Student: The target is a DUF4362 domain-containing protein from Bacillales.

Target sequence: MKKYYVAILICIFFISGCQQNQVTPKITYVSGSVQEDYQPSPEDIVNKHGDITNLETFQIFKDNIDHGESDEIRIVTYTEEGDPMIHELLYDGKLIHSTEDTTRDHFGSGSINSISCESLEAEDKAERTDYYLSGCTNQSNGPLVLVIWK

Starting minibinder: QELSPEEEVGEAMRRLLEEVYESGDPEKAKRLGEAVYDYYPSRGIILFSNSDLQFMRENPNDERSYRLLSRMLERIQDPEEARQLIEEYERRQQ

Every structure and outcome here is a computed prediction, with no binding measured.

What does the binder substitution Gln54Tyr do?

Tutor: It ranks worse than the start. An aromatic ring replaces an amide in helix 3, but neither version has a reliable placement on the target, so contacts cannot explain the drop.

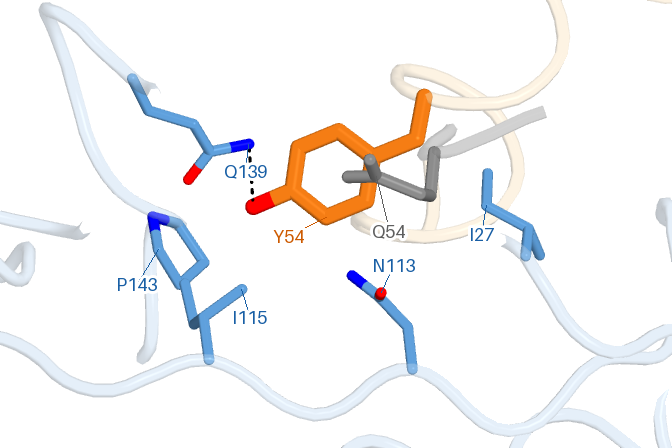
Gln54Tyr, with the old side chain in gray, the new one in orange and target residues, including Asn113, Gln139 and Pro143, in blue. Each close-up shows one of several predicted models, with close polar atoms joined by dashes; the description keeps to bonds found in a majority of the models.

Student: What about Ser42Asp?

Tutor: It underperforms the start in silico. Helix 2 gains a negative charge, and the binder's position remains uncertain.

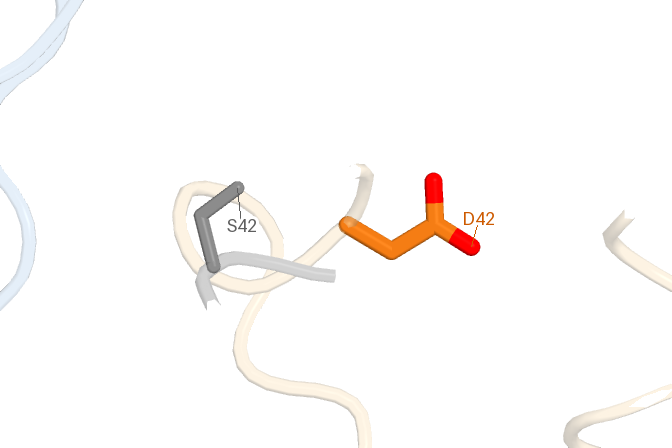
Ser42Asp, with no target residue near enough to draw.

Student: And Arg43Tyr, next door?

Tutor: That is predicted to bind worse. Trading a positive charge for a ring in helix 2 yields no dependable interface to interpret.

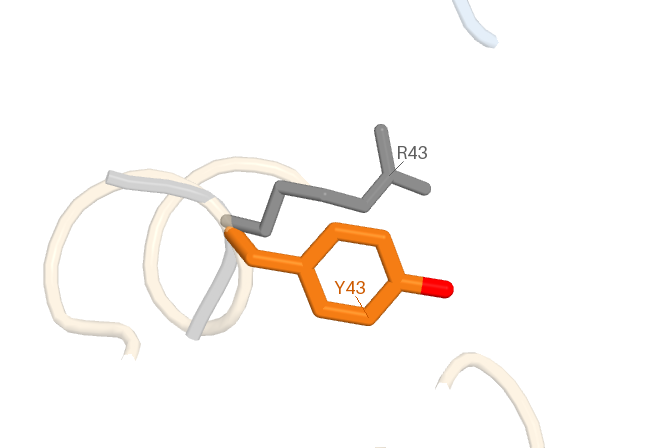
Arg43Tyr, with no target residue within drawing range.

Student: How does Ser42Asp/Ile45Phe fare?

Tutor: The pair ranks below the start. Adding a larger hydrophobe in the loop after helix 2, along with the aspartate, still leaves the placement unresolved.

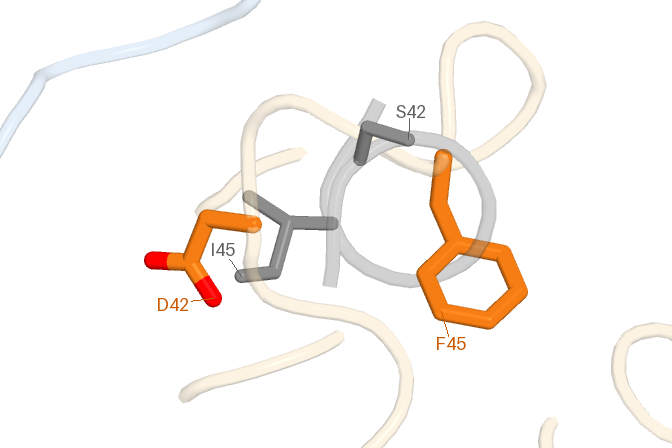
Ser42Asp/Ile45Phe, with no target residue close enough to show.

Student: What happens with Asp52Gln/Arg71Phe?

Tutor: Predicted binding is weaker. Helices 3 and 4 each lose a charge, no clear binding mode emerges, and the two effects cannot be separated. The start remains the running best.

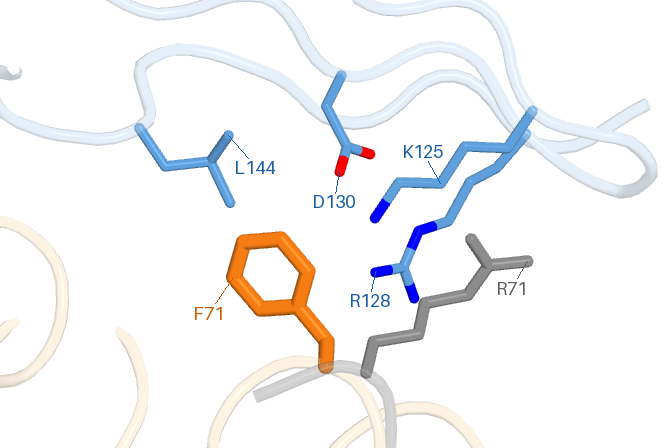
Arg71Phe, with target Lys125, Arg128, Asp130 and Leu144.

Student: What does Pro41Leu do?

Tutor: It ranks better and becomes the running best. The binder now has a well-defined placement, with Leu41 in helix 2 resting against target Leu144 and Val147. Leucine suits that hydrophobic patch, and removing proline may also steady the helix.

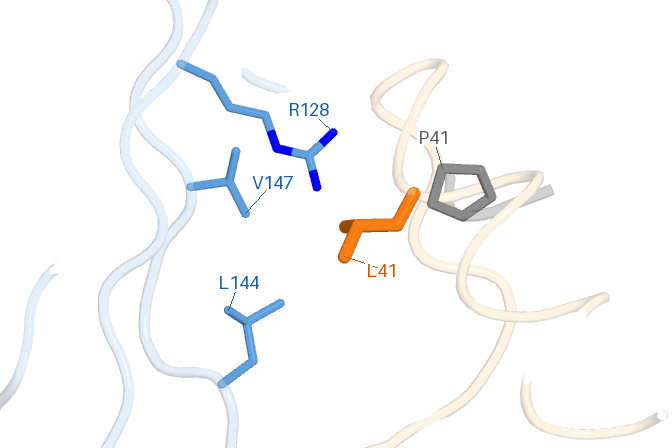
Pro41Leu, with target Arg128, Leu144 and Val147.

Student: On that design, what about Asp52Glu?

Tutor: It is predicted to bind far more weakly. Binder Asp52, in helix 3, hydrogen-bonds to the backbone of target Ser109, despite lying near the like charge of target Asp105. With glutamate, the placement becomes unreliable. The charge is unchanged, so the extra length probably fits this loop poorly.

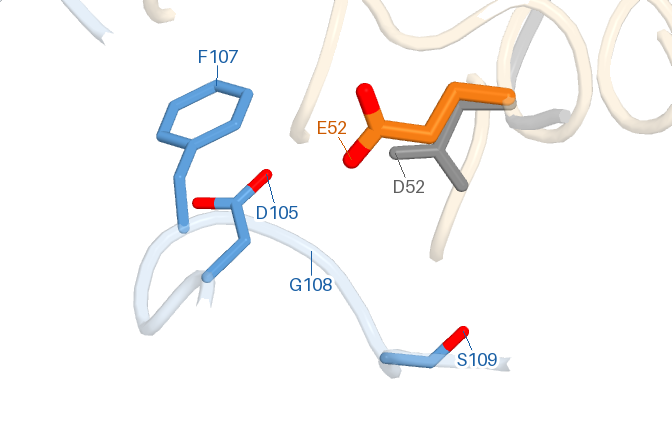
Asp52Glu, with target Asp105, Phe107, Gly108 and Ser109.

Student: And Glu7Val?

Tutor: It ranks about level with the running best and is not kept. Neither side chain at this helix 1 position makes lasting contact with the target. Binder Asn50 and Ser51 lose their backbone hydrogen bonds to target Glu100, at no evident cost.

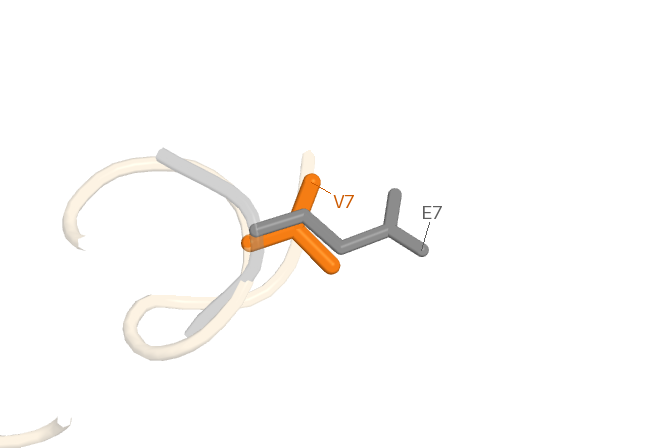
Glu7Val, with no target residue near enough to draw.

Student: How does Asn50Arg do?

Tutor: It underperforms by a wide margin in silico. Binder Asn50, in helix 3, lies against target Glu100 and Pro143 and hydrogen-bonds to Glu100 and the Leu144 backbone. Arginine might seem a natural partner for a glutamate, yet the binder loses its defined position. The site may be too confined for so long a charged side chain.

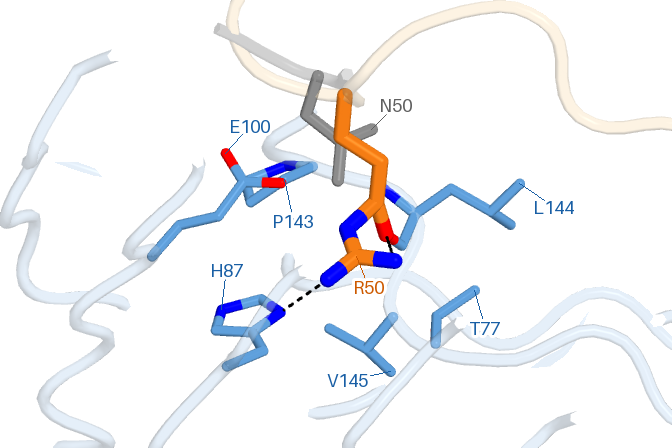
Asn50Arg, with target His87, Glu100, Pro143 and Leu144.

Student: What about Arg57Lys?

Tutor: Predicted binding is essentially unchanged, and arginine stays. Binder Arg57, in helix 3, leans on target Asn141, which lysine only grazes. Another long, positive side chain seems to serve about as well.

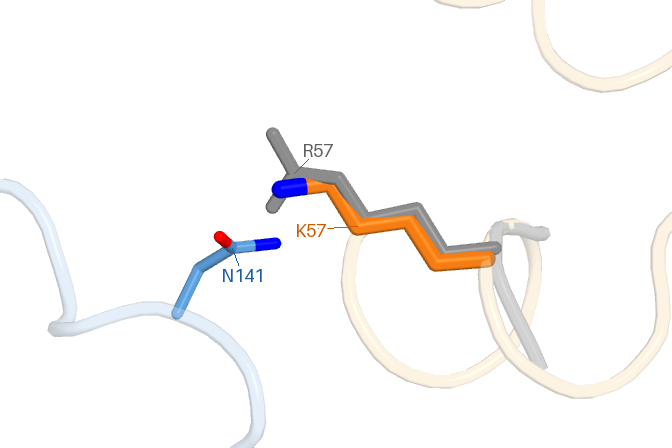
Arg57Lys, with target Asn141.

Student: And Asn50Gln?

Tutor: This one is predicted to bind more tightly and is carried forward. Gln50 gives up the contacts with target Glu100, but keeps the hydrogen bond to the Leu144 backbone and lies against both Pro143 and Leu144. Elsewhere, binder Ile46 forms a backbone-to-backbone hydrogen bond with target Glu80, and binder Gln54 meets target Gln139. A slightly longer neutral amide may seat the binder better, without arginine's bulk or charge.

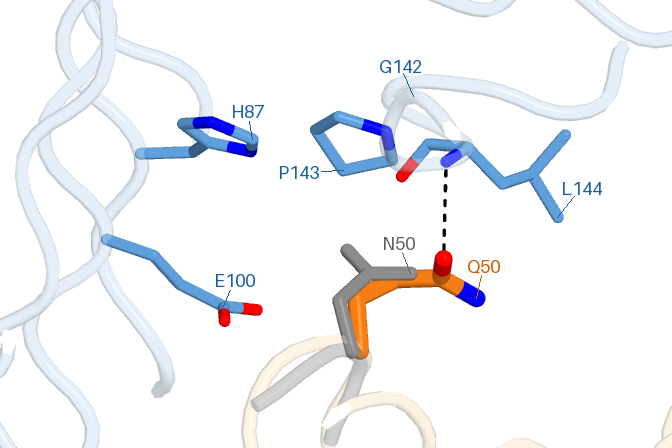
Asn50Gln, with target Glu100, Pro143 and Leu144.

Student: What does Arg57Ser do?

Tutor: It ranks far worse. Arginine's contact with target Asn141 gives way to an uncertain placement of the whole binder. Since lysine was tolerated, this position probably needs length, positive charge or both.

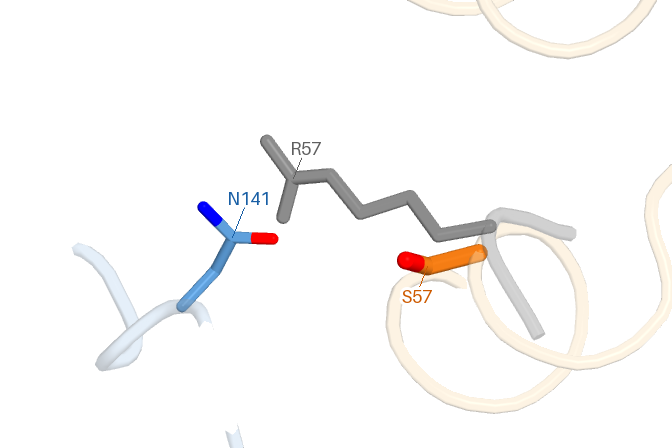
Arg57Ser, with target Asn141.

Student: How about Gln54Val?

Tutor: Binding is predicted to be worse. Valine in helix 3 loses glutamine's contact with target Gln139, and binder Arg57 leaves target Asn141, although binder Asp52 gains contact with target Gly108. The short, branched side chain may lack the reach, and it is also less suited to a helix.

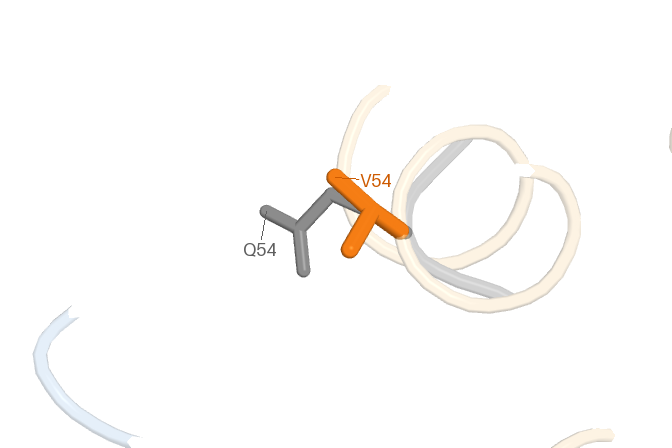
Gln54Val, with no target residue within drawing range.

Student: What happens with Ser49Asp?

Tutor: It is predicted to bind much more weakly. Binder Ser49, in the loop before helix 3, sits against target Thr102, and with aspartate no trustworthy placement remains. Repulsion from the target's nearby Glu100 and Asp105 is a plausible cause, as is the added bulk.

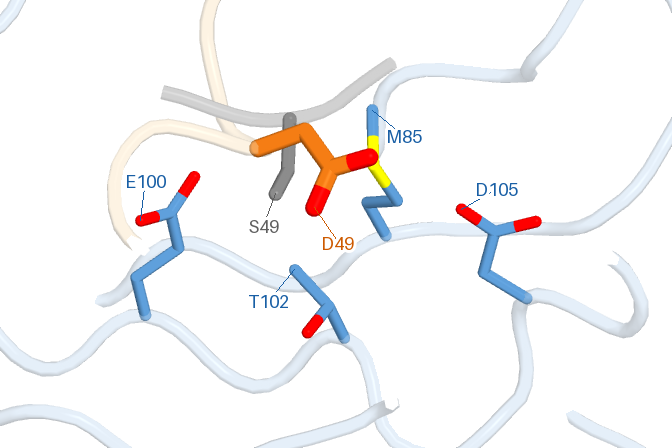
Ser49Asp, with target Met85, Glu100, Thr102 and Asp105.

Student: What does Ser42Asp do on the present running best?

Tutor: Here it outperforms in silico and is kept. Serine only brushed target Arg128 and Trp149, whereas aspartate forms a salt bridge with Arg128. The same substitution ranked worse on the starting design, which suggests that the charge helps only once the binder is positioned to present it to a partner.

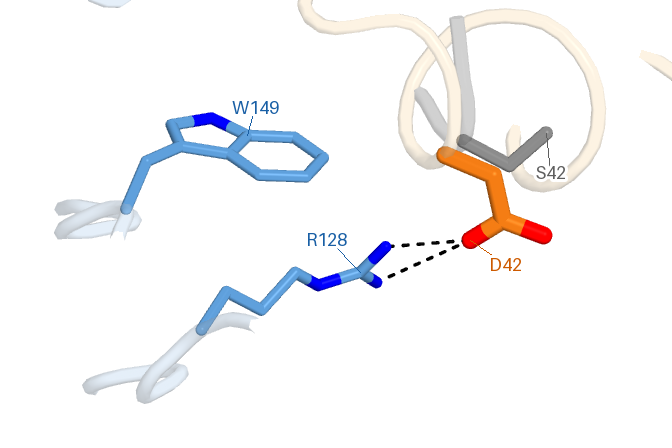
Ser42Asp, with target Arg128 and Trp149.

Student: And Asp52Ser?

Tutor: That ranks far below the running best. Serine removes the like charge near target Asp105 and hydrogen-bonds to the target's Ser109 backbone, but the binder settles differently. Binder Asp42 trades its salt bridge with target Arg128 for a backbone hydrogen bond, Leu41 leaves Arg128, and Ile45 leaves target Glu80. New contacts from binder Ile46 to target Leu144 and binder Leu47 to target Glu80 do not compensate. Given the glutamate result, position 52 seems to need both aspartate's length and its charge.

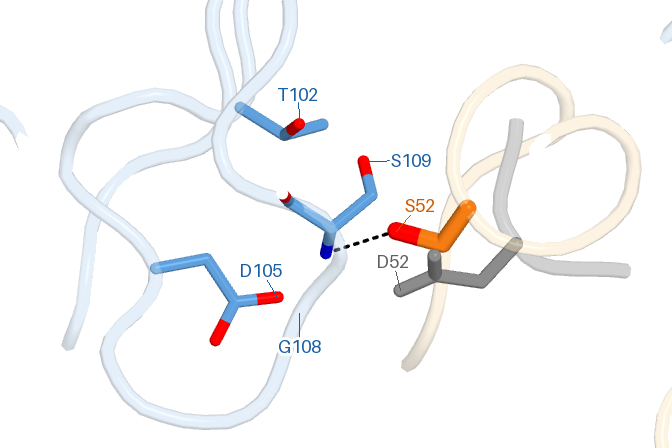
Asp52Ser, with target Thr102, Asp105, Gly108 and Ser109.

Student: How does Ile46Val/Arg64Glu fare?

Tutor: The pair is predicted to bind better and becomes the running best. Val46, in the loop, keeps the backbone hydrogen bond with target Glu80. Glu64, in helix 4, touches and hydrogen-bonds to target Ser109, as arginine did.

The differences lie elsewhere. Binder Leu47, Ser51 and Asp52 gain contact with target Phe107, Asn113 and Ser109, respectively. Binder Leu68 and Met72 leave Phe107, and Leu41 leaves target Arg128. These contacts do not clearly explain the gain, and neither substitution can be credited alone.

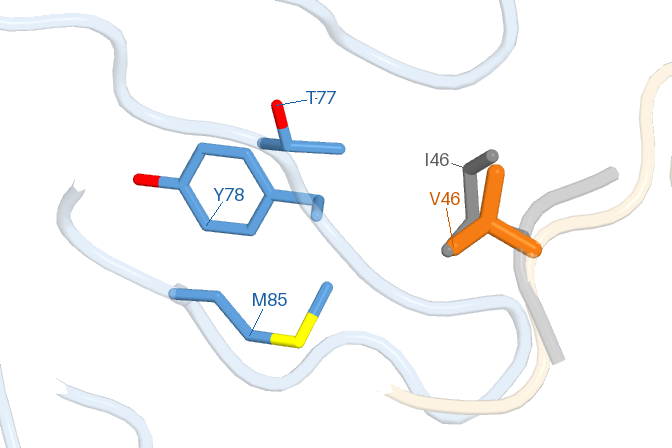
Ile46Val, with target Thr77, Tyr78 and Met85.

Student: What about Ser49Ile?

Tutor: It underperforms in silico. Isoleucine loses serine's contact with target Thr102, and the binder moves. The Asp42 salt bridge to target Arg128 goes, as do the contacts of Ile45 and Val46 with target Glu80. Instead, the backbones of binder Leu41 and Asp42 hydrogen-bond to Arg128, and Val46 meets target Leu144. With aspartate also ranking lower, position 49 appears to favor something small and neutral.

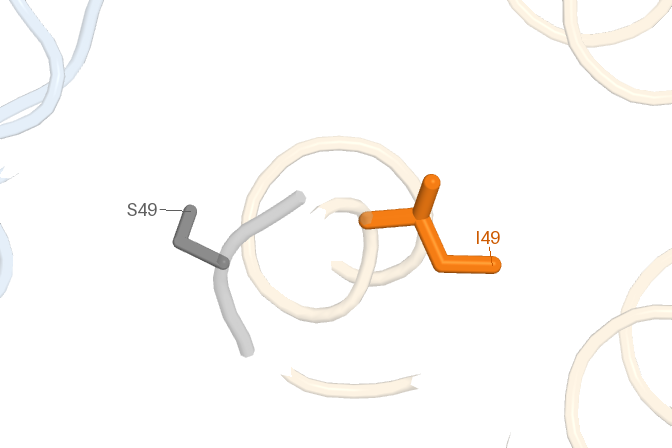
Ser49Ile, with no target residue close enough to show.

Student: Which design is best overall?

Tutor: The one carrying Pro41Leu/Ser42Asp/Ile46Val/Asn50Gln/Arg64Glu. It ranks far better than the start, and its interface is predicted with confidence.

Final sequence: QELSPEEEVGEAMRRLLEEVYESGDPEKAKRLGEAVYDYYLDRGIVLFSQSDLQFMRENPNDEESYRLLSRMLERIQDPEEARQLIEEYERRQQ

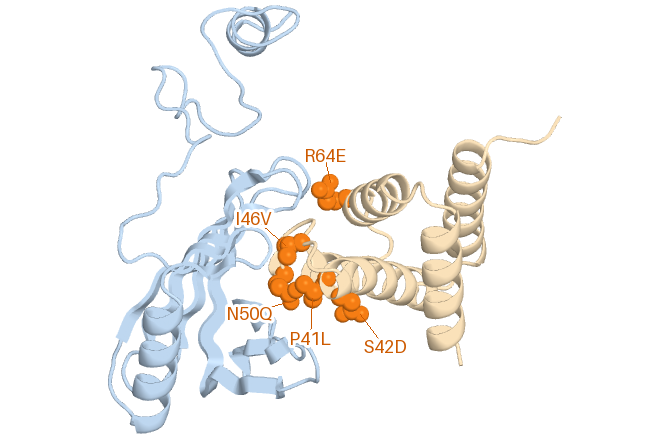
The whole final complex, with the target in pale blue, the binder in pale orange and side chains that differ from the start as orange spheres.

Student: So what does this target want from a binder?

Tutor: The predictions favor an interface built on the binder's central loop and helices 3 and 4, with help from helix 2. There, Asp42 supplies a negative charge for target Arg128. Leucine at 41 first gave a defined placement, though it is not among the final contacts.

In the loop, hydrophobic Ile45, Leu47 and Phe48 cover target Glu80 and Phe107, the Val46 backbone bonds to Glu80, and small Ser49 fits against target Thr102.

In helix 3, the predictions favor glutamine at 50 for target Pro143 and Leu144, aspartate at 52 for target Ser109, glutamine at 54 for target Gln139, and a long, positive side chain at 57 near target Asn141. Binder Ser51 hydrogen-bonds to target Glu100.

In helix 4, Glu64, Arg67, Leu68 and Arg71 engage the target loop from His106 to Ser109, while Arg75 forms salt bridges with target Glu80 and Glu81. None of these was varied alone, so their side-chain requirements are less certain.

The predictions disfavor larger or acidic side chains at 49, arginine at 50, valine at 54 and serine at 57. They also disfavor swapping Asp52 for glutamate or serine, even though its charge looks awkward beside target Asp105.